# A nanobody against a DUF1934 protein

The starting design is a 119-residue nanobody modelled against a DUF1934 domain-containing protein from Mycoplasmatota.

Target: MRVKFSSLIKSPQSEDQKIAFESKLEKEEEISIDTQEPFTSYTFTNPENKGVLRIEIYNNKALLITEFSTIVLDKEQKHTIEYNTTYGQMFLESSLQLLSKTENEVNIHYSLYTLKGELVGQYFVVLEIEN

Starting nanobody: QVQLAETGGGLVQPGGARTLSCAASESNFRVLILGWYRQAPGKPRELVAEIDLNDGTNYGDSLKGRFTISRDNAANTVNLQMNNLAPEDTALYYCNAIRILPTSQLDYWGQGTQVTVSS

Computed backbone of the complex, before any changes:
């Protein structure tokens, strides 16, 4: 099983940026121990930097998990996100605009803000699943 | 891509002060984590100061409050005020910027500016 990952990134006063790659996918149907919620996990590696991505899709929320952060994206509320740097941590605020999932496609549109409310970026993420 | 240019280095007398400045081309500093690092001959590169997207600051342990980082988003610069300089502060000082992406970080480095504290 393989995934085509892409993210279009729109940042204030900057040109749009696109990240795209294809990778081997590990997809699992799981149940959260803590909340009993069913979710689908998508685990794959960025081939350019060897970073592991784990994306968890629930009914009304998604988690984007990397070595630097866990971005919590919730249809009903904004979340404070801890982002880890080499020398410390900082916090951002997430906002989910769109979350959809089909058998072969996941779409996640979200934004990150500073704690002062300044837009850091808008992100348009697509997973295309290839069996 | 972020291109970084440091200015303000040079020869300084002990006890003196100096401000280093770093300018970016092609990108908005307000969305970057910005920092200053230094490397003295025969030593590893070390953190001097870092300022995050919320203007939170972090300083290297050995600086004893003598250095202050600030950003000027209107001028698109990050500055390092250095006070009470001593010979141990002699080093090549580098500007650093980190761009946060959903799946990675992108690090950008300047070429460095030399600060030499005379005896």
């Amino acid at each position: 099983m393989r995934v085509k990952f892409s993210s279009l990134i729109k940042s204030p006063q900057s040109e749009d940026q696109k990240i795209a790659f294809e990778s081997k996918l590990e997809k699992e149907e799981e149940i959260s121990i803590d909340t009993q919620e069913p979710f689908t996990s998508y685990t794959f590696t960025n081939p350019e930097n060897k970073g592991v991505l784990r994306i968890e899709i629930y009914n009304n929320k998604a988690l984007l998990i990397t070595e630097f952060s866990t971005i919590v994206l919730d249809k009903e509320q904004k979340h404070t996100i801890e982002y880890n740097t080499t020398y410390g941590q900082m916090f951002l605020e997430s906002s989910l605009q769109l979350l959809s999932k089909t058998e072969n496609e996941v779409n996640i549109h979200y934004s990150l803000y500073t704690l002062k409310g300044e837009l850091v970026g808008q992100y348009f993420v697509v997973l295309e699943i290839e069996n | 891509q972020v291109q970084l240019a440091e200015t303000g280095g040079g020869l300084v007398q002990p006890g003196g002060a100096r401000t280093l400045s770093c300018a970016a081309s092609e990108s908005n500093f307000r969305v970057l984590i910005l920092g200053w690092y230094r490397q003295a001959p025969g030593k590893p590169r070390e953190l001097v100061a870092e300022i995050d997207l919320n203007d939170g600051t972090n300083y290297g342990d050995s600086l004893k409050g003598r250095f202050t980082i600030s950003r000027d988003n209107a001028a698109n610069t990050v500055n390092l005020q250095m006070n009470n300089l001593a010979p141990e502060d002699t080093a090549l000082y580098y500007c650093n910027a980190i761009r946060i992406l959903p799946t990675s970080q992108l690090d950008y480095w300047g070429q460095g500016t030399q600060v030499t504290v005379s005896s």

Numbering runs sequentially along each chain, without an antibody scheme. The nanobody's CDR3 loop lies across target strands bearing Phe5, Ile9, Tyr83 and Tyr123. CDR2 meets the target's Met90, Leu92 and Leu115, CDR1 touches its Val120, and the framework rests against its Tyr87.

All structures and effects here come from computation, and none has been confirmed by experiment. Each mutant carries one or more swaps in the nanobody and is compared with the reference, the best design so far.

## CDR2 and neighbouring CDR3 contacts

Q: Asn58 hydrogen-bonds to the backbone of the target's Tyr87. Is the N58L mutant predicted to bind worse than the reference?

A: No, it is about equivalent, and the reference stays. Leucine packs against Tyr87 instead, perhaps offsetting the lost bond.

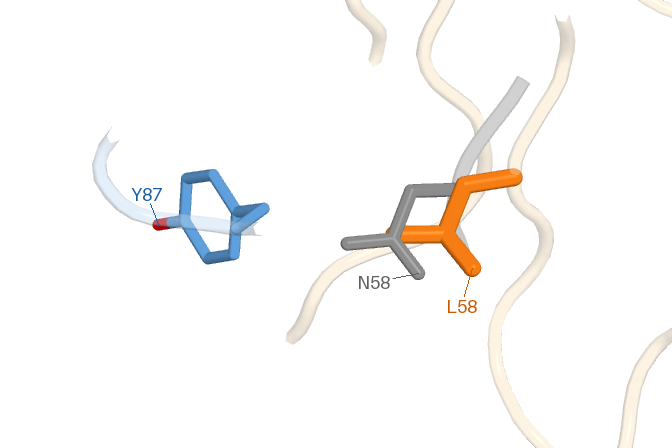
N58L beside the target's Tyr87, with the old side chain gray, the new one orange and target residues blue. Here and below, any dashes link polar atoms that lie close in one sampled model; the text goes by what most predictions agree on, which may be fewer bonds.

Q: The nanobody's Leu53 rests on the target's Met90, Leu92 and Val120, and Thr103 on the target's Phe5 and Leu53. What is the expected effect of L53R with T103S?

A: Binding is expected to diminish sharply. No reliable pose emerges. Arginine brings charge to a greasy patch and serine offers less packing surface, so either could be responsible.

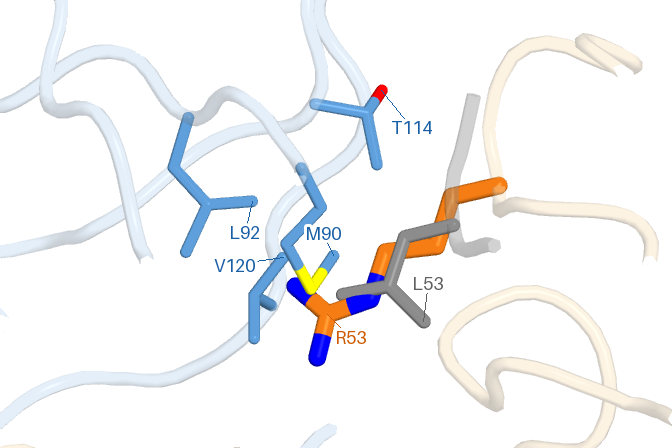
L53R with the target's Met90, Leu92 and Val120.

Q: Ile100 lies against the target's Tyr83 and Met90. Could I100V, together with L53H on the Met90 patch, tighten the predicted hold?

A: No, it is far looser, with no convincing placement. Histidine is more polar than leucine and valine shorter than isoleucine, so both hydrophobic contacts may suffer.

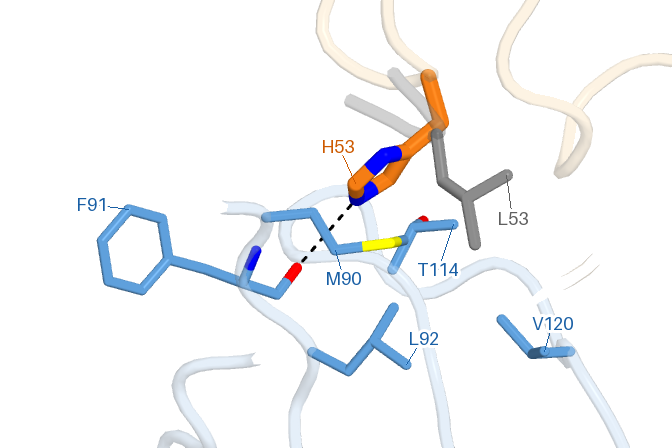
L53H among the target's Met90, Leu92 and Val120.

Q: Asn54 hydrogen-bonds to the backbone of the target's Phe91 and Leu115, and packs against Leu115. Is N54S, paired with I100D beside the target's Tyr83, predicted to bind worse?

A: Yes, far worse, and the pose is uncertain. Serine may be too short to bridge those backbone groups, while aspartate puts charge in a nonpolar spot.

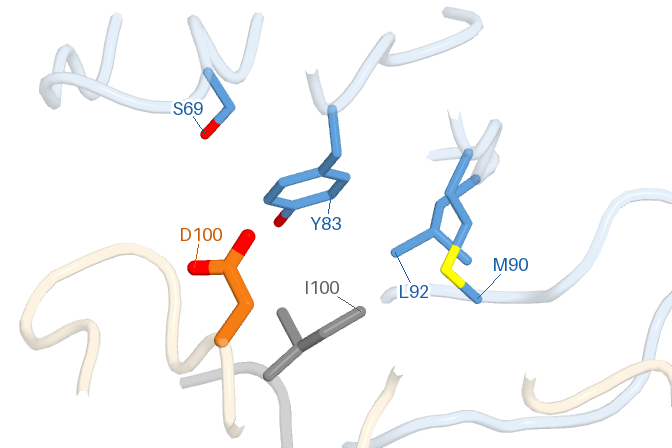
I100D near the target's Tyr83 and Met90.

Q: Arg99 hydrogen-bonds to the target's Ser11. What should R99N do alongside N54Y, which replaces the bridge between the target's Phe91 and Leu115?

A: It is expected to diminish binding greatly, leaving no dependable pose. Tyrosine may crowd the bridging site, and asparagine lacks arginine's reach.

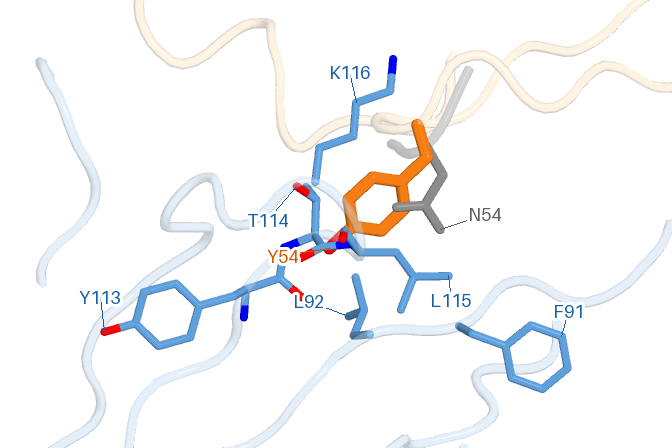
N54Y laid onto the earlier design's pose, near the target's Phe91 and Leu115.

Q: Leu106 only grazes the target's Gln17. Could L106M, with L53M on the Met90 patch, give a tighter predicted hold?

A: No, a looser one. Met53 keeps leucine's partners, and Met106 finds no lasting contact. The nanobody's Ile98 gains packing on the target's Tyr87, but CDR3 loses contacts with the target's Ile9, Ser11 and Ile19, suggesting that the loop shifts.

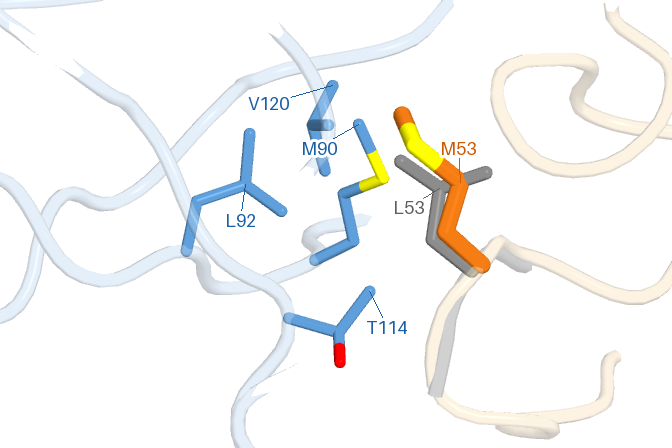
L53M against the target's Met90, Leu92 and Val120.

## CDR3 along the target's strands

Q: Gln105 packs on the target's Phe68 and Tyr83 and hydrogen-bonds to the latter. Is Q105R predicted to bind worse?

A: No, it is better, and it becomes the reference. Arginine keeps Phe68 but loses Tyr83. Elsewhere, Pro102 gains the target's Val125 and Asn58 loses its bond to the target's Tyr87. Arginine's flat, positive tip often suits aromatic rings, though these contacts do not fully explain the gain.

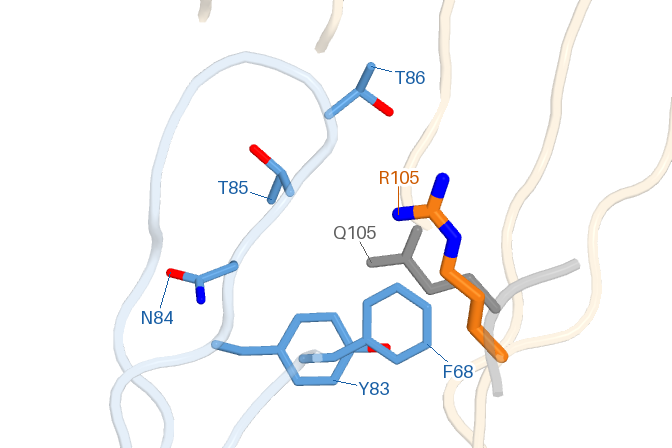
Q105R beside the target's Phe68 and Tyr83.

Q: Arg99 now hydrogen-bonds to the target's Ser11, Gln17 and Glu15 backbone, while Ser104 brushes its Asn46, Asn49, Phe68 and Tyr83. What is expected of R99K with S104M?

A: Diminished binding. Lysine keeps only the Gln17 bond. Methionine reaches the target's Ile19, but Pro102 loses the target's Val125. Lysine probably cannot reproduce arginine's spread of hydrogen bonds, though either swap may contribute.

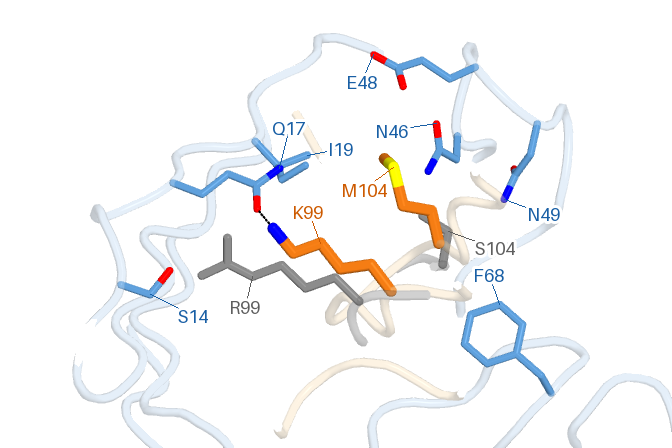
R99K and S104M near the target's Gln17, Ile19 and Phe68.

## CDR1 and CDR2 around the target's loops

Q: Val31 sits against the target's Pro12 and Val120, and Glu50 hydrogen-bonds to its Thr85. Could V31I with E50D tighten the modelled hold?

A: No, it loosens. Both new residues merely skim the target, and the nanobody's Leu53 loses the target's Leu92. Isoleucine may be too bulky, or aspartate too short.

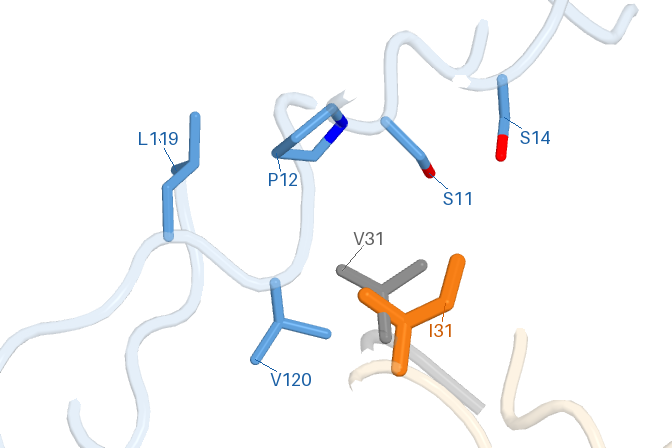
V31I near the target's Ser11, Pro12 and Val120.

Q: Is N54R alone, replacing the bridge between the target's Phe91 and Leu115, predicted to bind worse?

A: Yes, far worse, with no trustworthy pose. This lone swap shows that the position matters, probably because asparagine's compact amide fits the target's backbone closely.

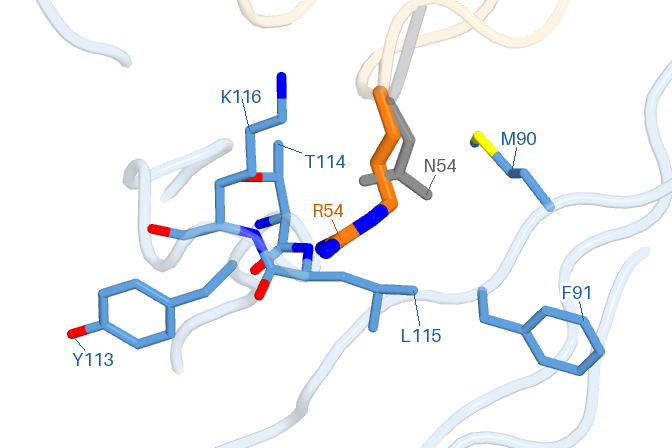
N54R laid onto the earlier design's pose, near the target's Phe91, Leu115 and Lys116.

Q: Arg30 scarcely meets the target's Glu118, and Asn58 now only brushes its Thr85, Tyr87 and Gly88. What is the expected effect of R30S with N58S?

A: Binding is expected to improve, and both swaps join the reference. Ser30 has no steady partner, while Ser58 packs on Tyr87. Arg99 trades the target's Gln17 for its Ile9 backbone, and Leu106 settles onto Gln17. Smaller side chains may ease the fit, but neither swap can be credited alone.

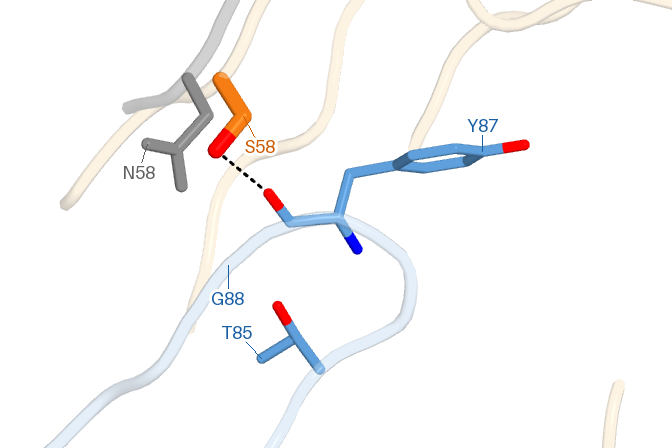
N58S beside the target's Thr85, Tyr87 and Gly88.

Q: Glu26 lies close to the target's similarly charged Glu15. Could E26D give a tighter predicted hold?

A: No, the hold stays similar, and the reference is unchanged. Aspartate is also negative and remains near Glu15, so any repulsion presumably persists.

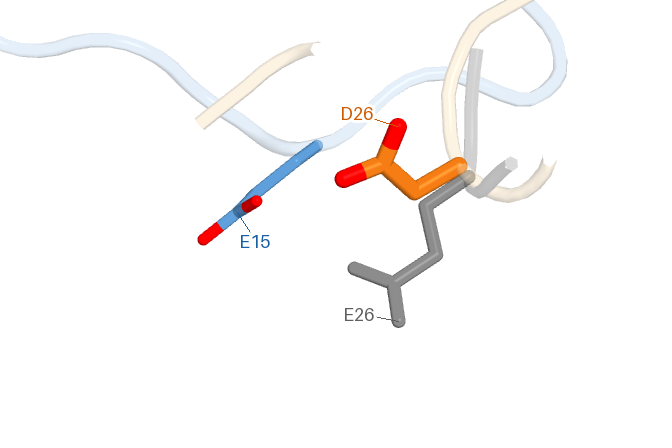
E26D near the target's Glu15.

Q: Val31 now contacts the target's Ser11 and Val120, and Asp52 lies against its Met90. Is V31N with D52S predicted to bind worse?

A: Yes, far worse, and no clear pose forms. Asparagine may suit the nonpolar Val120 poorly, or serine may fail to support CDR2.

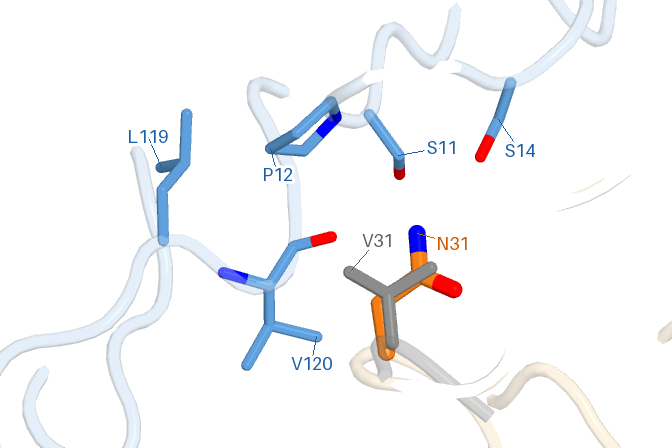
V31N laid onto the earlier design's pose, near the target's Ser11 and Val120.

Q: Ile33 packs on the target's Thr85 and Met90. What should I33V do alongside N54D at the bridge between the target's Phe91 and Leu115?

A: It is expected to diminish binding greatly. Valine keeps both partners. Aspartate bonds to the target's Thr114, Leu115 and Lys116 but loses Phe91, and Arg99 and Ile100 lose hydrogen bonds involving backbone. Aspartate lacks asparagine's side-chain hydrogen donor, a plausible but unisolated cause.

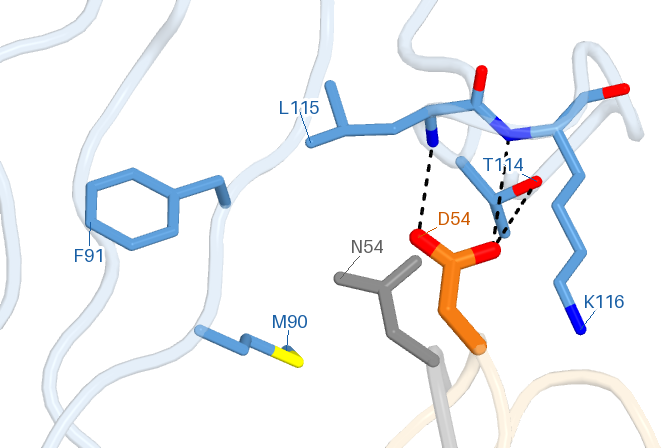
N54D among the target's Phe91, Thr114, Leu115 and Lys116.

Q: The nanobody's Asp52 and Leu53 both touch the target's Met90, with Leu53 also covering its Leu92 and Val120. Could D52N with L53S tighten the predicted hold?

A: No, it is far looser, without a credible pose. Serine would leave the greasy patch largely uncovered, though losing Asp52's charge may also matter.

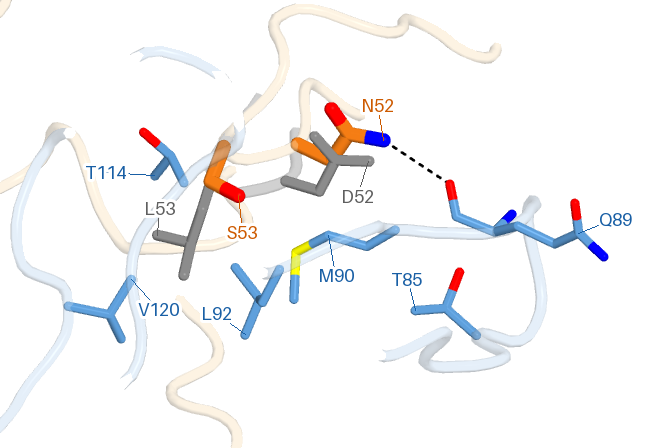
L53S and D52N near the target's Met90, Leu92 and Val120.

## CDR1 and the length of CDR3

Q: Asn28 bonds to the backbone of the target's Pro12 and packs on its Gln13. Ile100 touches the target's Tyr83 and bonds through its own backbone to the target's Tyr123. Is N28I with I100M predicted to bind worse?

A: Yes, far worse. Ile28 touches the target's Ser14 instead, and Met100 packs on its Phe68 and Tyr83. Both original bonds vanish, along with those from Arg99 and Glu50 to target backbone. The new packing apparently cannot compensate.

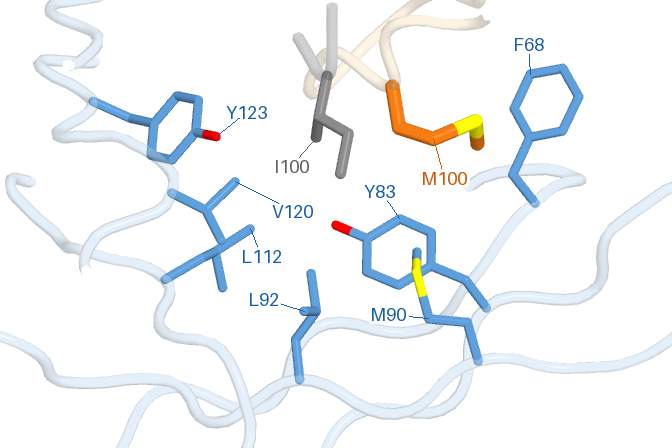
I100M among the target's Phe68, Tyr83 and Tyr123.

Q: Thr103 touches the target's Phe5, Phe21 and Leu53, while Asp107 has no steady partner. What is the expected effect of T103L with D107H?

A: Binding is expected to improve, and both swaps are kept. Leu103 packs on the target's Phe5, Phe44, Leu53, Ile55 and Thr66, while His107 stays unengaged. Arg105 gains the target's Tyr83 and Asn84 backbone. Leucine filling a hydrophobic pocket is the likeliest explanation, though it is not tested alone.

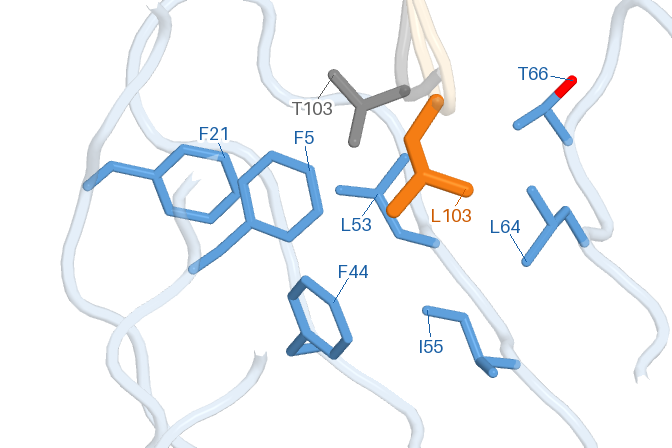
T103L among the target's Phe5, Phe44, Leu53, Ile55 and Thr66.

## What the target wants

The best design carries R30S, N58S, T103L, Q105R and D107H. It has a confidently modelled interface and is predicted to bind far better than the start.

Final nanobody: QVQLAETGGGLVQPGGARTLSCAASESNFSVLILGWYRQAPGKPRELVAEIDLNDGTSYGDSLKGRFTISRDNAANTVNLQMNNLAPEDTALYYCNAIRILPLSRLHYWGQGTQVTVSS

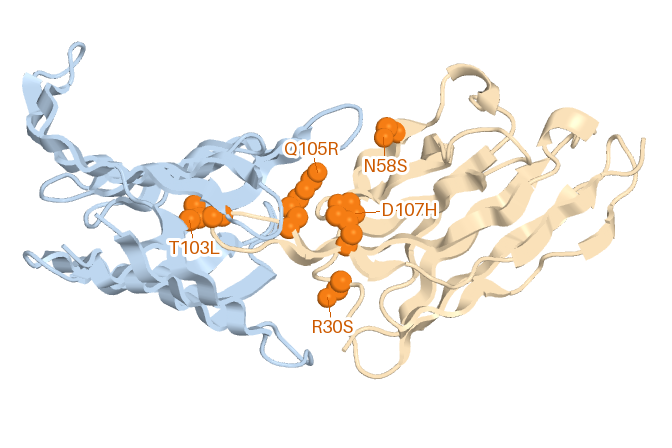
The final complex, with the target pale blue, the nanobody pale orange and side chains that differ from the start as orange spheres.

In CDR3, the predictions favor leucine at 103 for the target's Phe5 pocket, arginine at 105 against its Phe68, isoleucine at 100 on its Tyr83, and arginine at 99 reaching its backbone. Leu101 and Pro102, never swapped, cover the target's Ile9. In CDR1 and CDR2, they favor leucine at 53 on the target's Met90 patch and asparagine at 54 bridging its Phe91 and Leu115, supported by Asn28, Val31 and Asp52. Position 58 accepts varied side chains.

The predictions argue against polar or charged replacements at 53 and 100, against each alternative tried at 54, and against assuming that similar residues are interchangeable. Most of this evidence comes from paired swaps, so the firmest single-position lessons are to keep Asn54 and to prefer arginine over glutamine at 105.